# Variants of an antibody Fv against a bacterial MscS domain protein

The target was a bacterial mechanosensitive ion channel MscS domain-containing protein.

Target sequence: MTINIDTLSEDELVDLNRRIVERLRFLQHMRAHKQMLEFRVGDRVTFQGDGRGTVEGMLTRYNRRTVTIVTDDGRQWNVSPSLLSRVTAAGKEPHASSNVIRLK

Starting Fv, with heavy (HC) and light (LC) chains each numbered sequentially: VH: EVQLVQSGAEVKKPGSSVKVSCKASGGNFRNYPISWVRQAPGQGLEWMGVIFIKDRYTDYAQKFQGRVTITADESTSTAYMELSSLRSEDTAVYYCARPLTVSINQGLYYWGQGTLVTVSS VL: NFMLTQPHSVSESPGKTVTISCTRSSGSIGSSNVQWYQQRPGSAPTTVIYRNSERASGVPDRFSGSIDSSSNSASLTISGLKTEDEADYYCQSTDIPDDDYVFGGGTKLTVL

All structures and binding effects described here were predicted by computer, and none was measured.

## 1. HC p.Ser103Val

The edit HC p.Ser103Val ranked far lower than the parent sequence, here the starting Fv. In CDR-H3, Ser103 had rested against target Trp77 and hydrogen-bonded to the backbone of target Asn78. The mutant could not be placed reliably, so its contacts were unknown, but a branched side chain unable to hydrogen-bond probably suited this spot poorly.

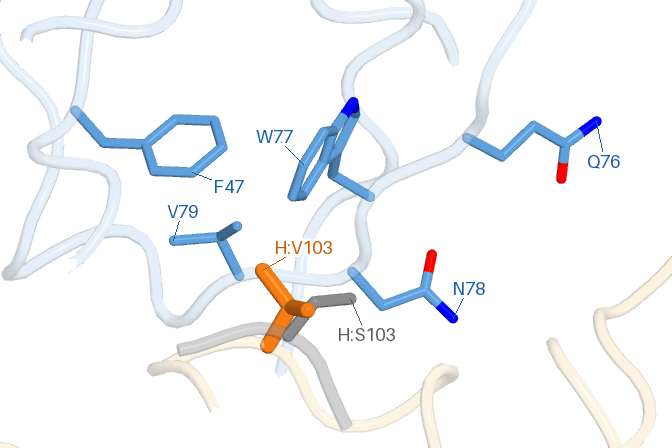
HC p.Ser103Val, with the old side chain in gray, the new one in orange, and target residues including Trp77 and Asn78 in blue. These views use one predicted model apiece and draw its polar contacts as dashes; some don't hold up in repeat predictions, and the text doesn't count them.

## 2. HC p.Lys54Leu and p.Ser103Asn

Combining HC p.Lys54Leu with HC p.Ser103Asn left the ranking about the same, and neither was kept. In CDR-H2, Leu54 traded a hydrogen bond to the target's Ser82 backbone for packing against Ser82 and Leu83. HC Asn103 stayed against target Trp77 and bonded to the backbone of Gln76 and Asn78, while HC Asn105 lost its own bond to Gln76. HC Tyr32 and Val102 gained bonds to target Asp50. Gains and losses may have cancelled.

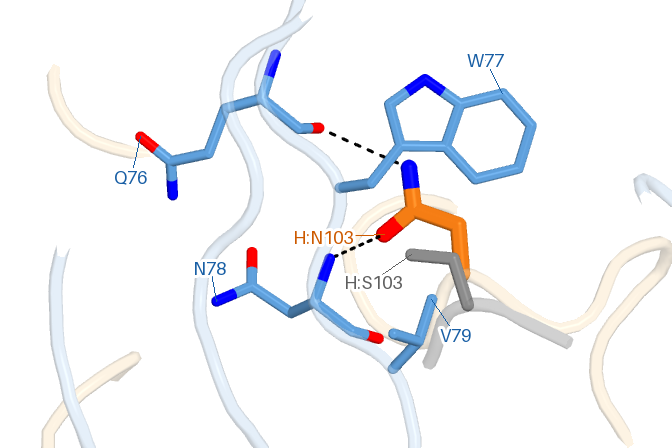
HC p.Ser103Asn beside target Gln76, Trp77, Asn78 and Val79.

## 3. HC p.Ser103Tyr

With HC p.Ser103Tyr, the Fv was predicted to bind far more weakly. No dependable model of the complex emerged. Tyrosine retains a hydroxyl, but carries it beyond a large ring that probably could not fit where serine had met target Trp77 and Asn78.

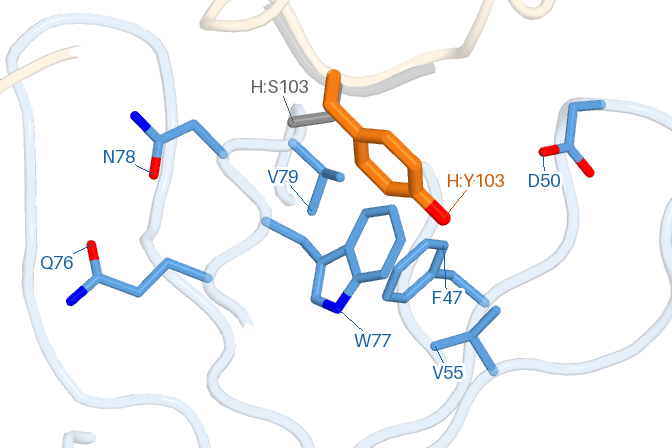
HC p.Ser103Tyr among target residues including Phe47, Asp50, Trp77 and Asn78.

## 4. HC p.Gln106Asp

The HC p.Gln106Asp mutant ranked higher and became the parent sequence. This CDR-H3 glutamine had only grazed target Trp77, whereas aspartate formed a salt bridge with target Arg75. That arginine also lay near LC Arg51, so an acid plausibly eased a crowding of positive charge. Elsewhere, HC Val102 gained packing and a backbone hydrogen bond with target Gly49, while HC Asn105 lost its hydrogen bond to target Asn78.

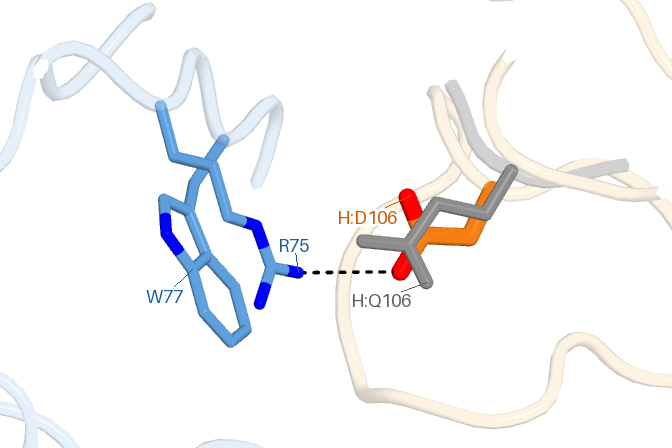
HC p.Gln106Asp with target Arg75 and Trp77.

## 5. HC p.Ser103Asp

HC p.Ser103Asp made no clear difference to predicted binding and was not retained. Aspartate preserved serine's contacts with target Trp77 and Asn78 and added a salt bridge to Arg75. However, HC Val102 lost its hold on target Gly49, and HC Thr101 its packing against Trp77. With HC Asp106 already present, another acid for Arg75 may have offered little.

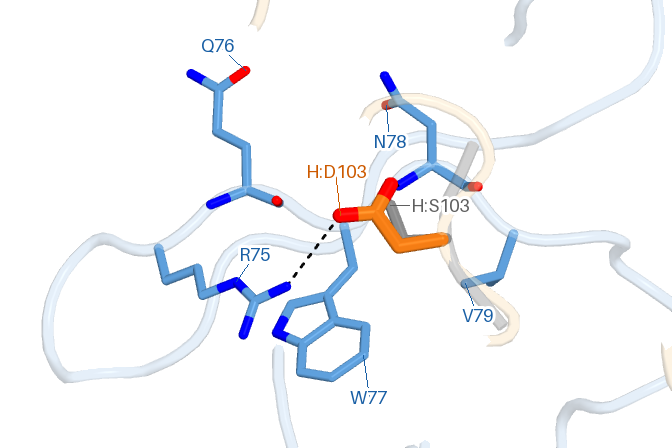
HC p.Ser103Asp alongside the target segment from Arg75 to Val79.

## 6. HC p.Val102Arg

Predicted binding was far weaker after HC p.Val102Arg. Valine had nestled among target Phe47, Gly49, Val79 and Leu83, a largely nonpolar patch. The mutant gave no trustworthy arrangement to inspect, but burying a long, charged side chain there would be expected to be costly.

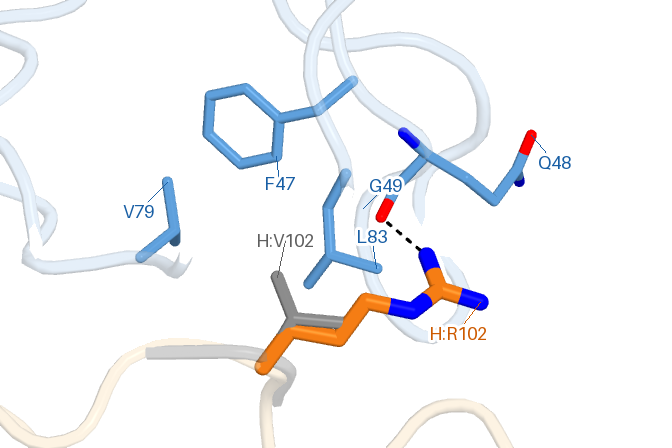
HC p.Val102Arg with target Phe47, Gln48, Gly49, Val79 and Leu83.

## 7. HC p.Leu100Met

The HC p.Leu100Met mutant ranked about level with the parent sequence, which stayed in place. Leucine and methionine alike only brushed target Asp50, so this CDR-H3 position seemed too peripheral for a conservative exchange to matter.

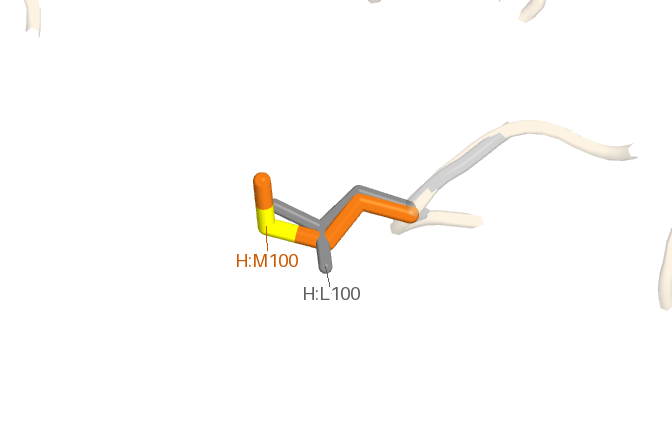
HC p.Leu100Met, with no target residue near enough to be drawn.

## 8. LC p.Pro97Asp

LC p.Pro97Asp ranked lower than the parent sequence. In CDR-L3, proline had leaned on target Asn63 and shared a backbone hydrogen bond with Arg64. Aspartate kept that bond and formed a salt bridge with target Arg61, but gave up the Asn63 contact, and LC Ile96 came away from target Asn78. Proline's shape and its restraint of the loop were perhaps worth more than the new charge pair.

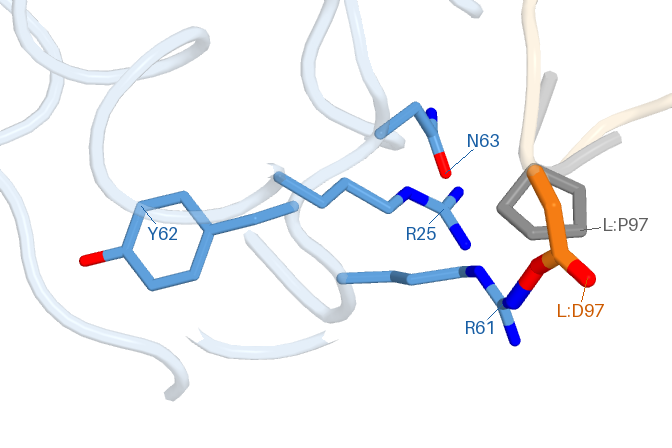
LC p.Pro97Asp with target Arg25, Arg61, Tyr62 and Asn63.

## 9. HC p.Thr58Ser and p.Thr101Ser

The mutant carrying HC p.Thr58Ser and HC p.Thr101Ser was predicted to bind more tightly, and both edits entered the parent sequence. HC Thr58 had made no consistent contact, and Ser58 only skimmed target His33. HC Thr101 had sat against target Asp50 and Trp77, whereas Ser101 made glancing contact with these and with Gly49 and Arg75. The contacts did not explain the gain, and neither edit was tested alone.

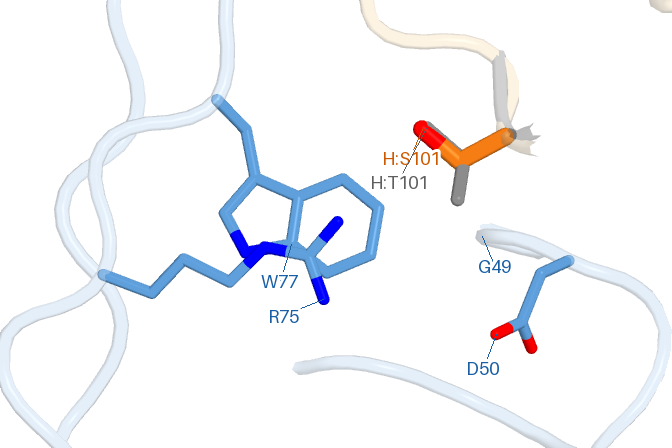
HC p.Thr101Ser with target Gly49, Asp50, Arg75 and Trp77.

## 10. HC p.Ser103Asn and LC p.Pro97Asp

Together, HC p.Ser103Asn and LC p.Pro97Asp ranked lower. HC Asn103 again added a bond to the target's Gln76 backbone as HC Asn105 lost its own, and HC Val102 parted from target Gly49. LC Asp97 exchanged packing against target Asn63 for the Arg61 salt bridge, but also approached the like-charged target Glu22. The result echoed that of the LC edit alone, although the HC edit could have contributed.

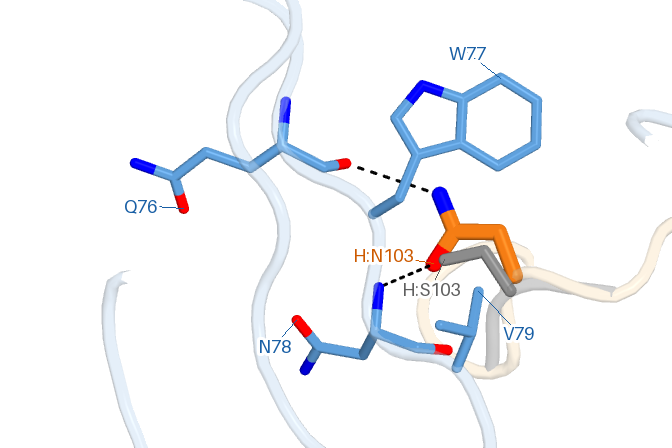
HC p.Ser103Asn in this double mutant, with target Gln76 through Val79.

## 11. HC p.Val102Met

The HC p.Val102Met mutant was predicted to bind more weakly. Methionine touched target Gln48 and Leu83 but lacked valine's contacts with Phe47, Gly49 and Val79, including the backbone hydrogen bond. The salt bridge from HC Asp106 to target Arg75 also disappeared. Hydrophobicity alone was apparently insufficient: this result and the arginine one both suggested a site suited to a compact side chain.

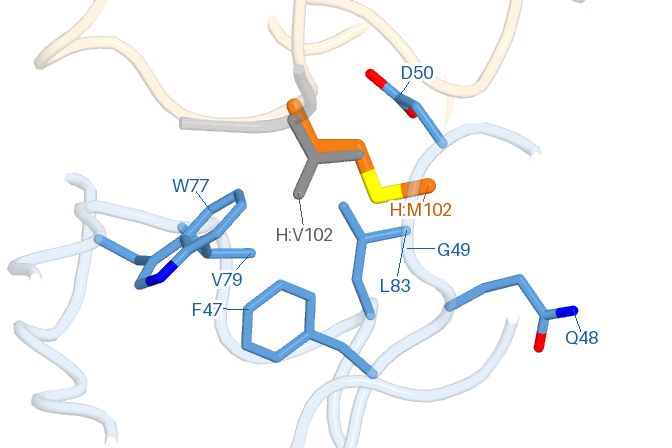
HC p.Val102Met among target residues including Phe47, Gln48, Gly49 and Leu83.

## 12. LC p.Thr94Leu

LC p.Thr94Leu ranked higher and was carried into the parent sequence. This CDR-L3 threonine had no lasting contact with the target, but the longer leucine reached target Asn78, which CDR-H3 also held. LC Ile96 settled against target Arg61 as well. The added packing presumably outweighed the contacts lost between HC Tyr57 and target His33 and between HC Val102 and target Val79.

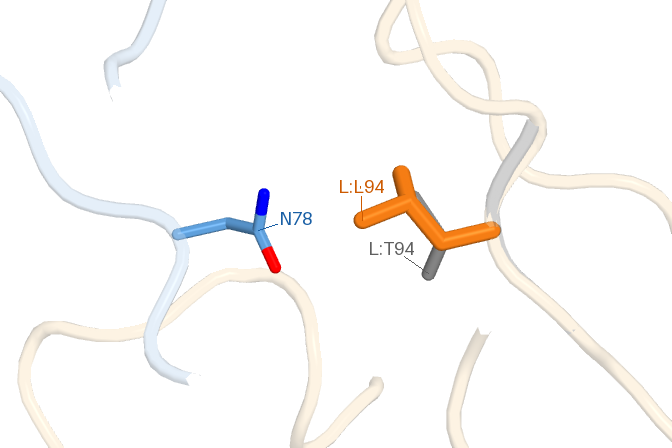
LC p.Thr94Leu beside target Asn78, with the old binder superposed on the new pose.

## 13. HC p.Lys54Leu and p.Ile104Pro

Pairing HC p.Lys54Leu with HC p.Ile104Pro gave a mutant that ranked far lower. HC Leu54 touched target Leu83 but lacked lysine's bond to Ser82. HC Pro104 still lay against target Thr66 and Asn78, yet the backbone hydrogen bond with Asn78 vanished, as did the bond from HC Asn105 to target Gln76. Proline has no amide hydrogen and may have disrupted pairing with this target strand, though its effect was not isolated.

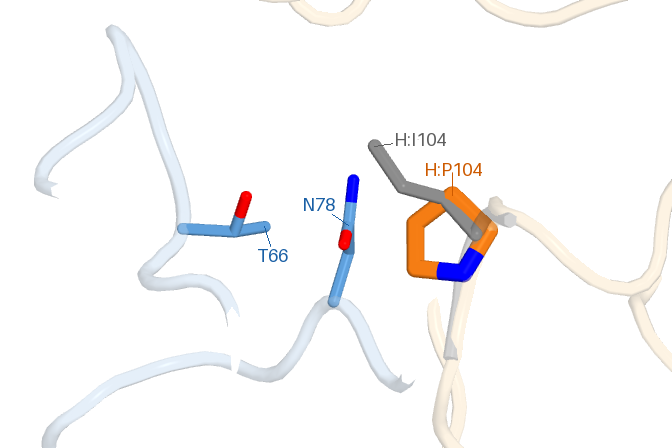
HC p.Ile104Pro with target Thr66 and Asn78, the old binder overlaid on the new pose.

## 14. HC p.Asp59Trp

Predicted binding was essentially unchanged by HC p.Asp59Trp, and the parent sequence kept its aspartate. Tryptophan surrendered salt bridges with target Arg64 and Arg65 but remained against Arg65. That arginine gained a hydrogen bond from HC Tyr57 while losing some contact with HC Phe52 and CDR-L3. Aromatic rings can pack well against arginine, which may have helped offset the lost charge.

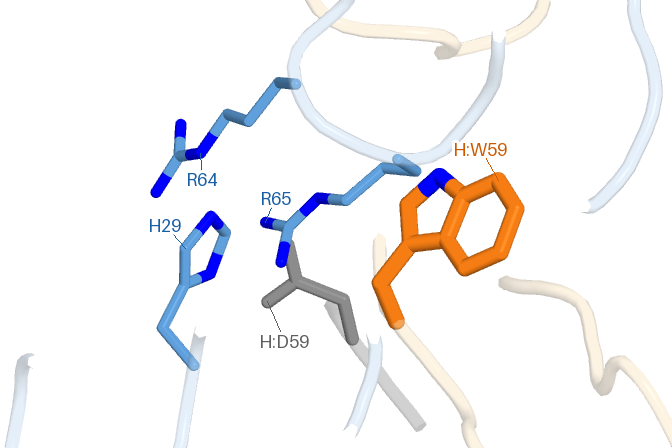
HC p.Asp59Trp with target His29, Arg64 and Arg65.

## 15. HC p.Arg56His and p.Ile104Tyr

With both HC p.Arg56His and HC p.Ile104Tyr, the Fv was predicted to bind far more weakly. The backbone of HC Arg56 had bonded to target Gln28, whereas histidine made no persistent contact. HC Tyr104 kept the backbone bond with target Asn78 but left Thr66, and neighbouring CDR-H3 residues lost their bonds to target Gly49 and Gln76. The bulky ring may have displaced the loop, but either edit could have caused the drop.

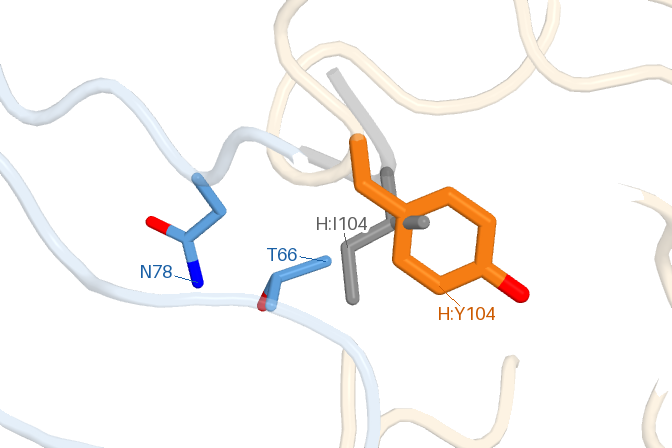
HC p.Ile104Tyr with target Thr66 and Asn78.

## The resulting design and what the target favored

Mutant 12 was the best overall and ranked far higher than the start. It carried HC p.Thr58Ser, HC p.Thr101Ser, HC p.Gln106Asp and LC p.Thr94Leu, and its interface was predicted with moderate confidence.

Final sequence: VH: EVQLVQSGAEVKKPGSSVKVSCKASGGNFRNYPISWVRQAPGQGLEWMGVIFIKDRYSDYAQKFQGRVTITADESTSTAYMELSSLRSEDTAVYYCARPLSVSINDGLYYWGQGTLVTVSS VL: NFMLTQPHSVSESPGKTVTISCTRSSGSIGSSNVQWYQQRPGSAPTTVIYRNSERASGVPDRFSGSIDSSSNSASLTISGLKTEDEADYYCQSLDIPDDDYVFGGGTKLTVL

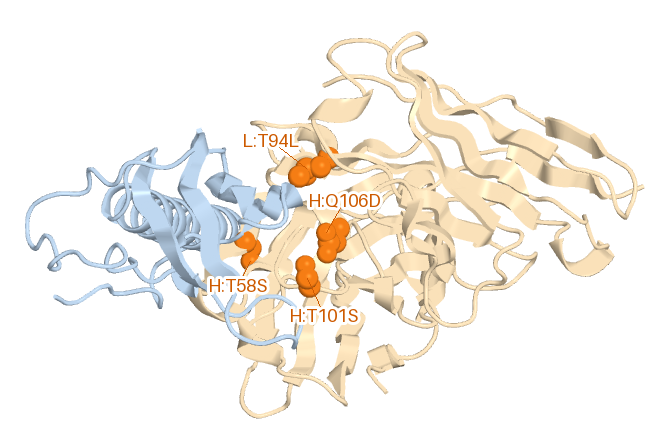
The final complex, with the target in pale blue, the binder in pale orange, and side chains that differ from the start as orange spheres.

The predictions favored a CDR-H3 fitted closely along the target strand from Arg75 to Val79. That meant a compact, nonpolar valine at HC 102, a small hydrogen-bonding residue at HC 103, and an acid at HC 106 facing target Arg75. Isoleucine at HC 104 supplied both packing and backbone pairing. Serines at HC 58 and 101 were favored as a pair, for reasons that remained unclear.

In CDR-L3, the predictions preferred leucine at LC 94 against target Asn78 and proline at LC 97 against target Asn63. HC Phe52, Tyr57 and Asp59 joined LC Asp98, Asp99 and Asp100 around target Arg65, although tryptophan served about as well at HC 59.

The choices to avoid were long side chains at HC 102, valine or tyrosine at HC 103, and aspartate at LC 97. Proline and tyrosine at HC 104 were also suspect, though seen only in double mutants. New salt bridges brought no predicted benefit in the mutants that also lost existing packing.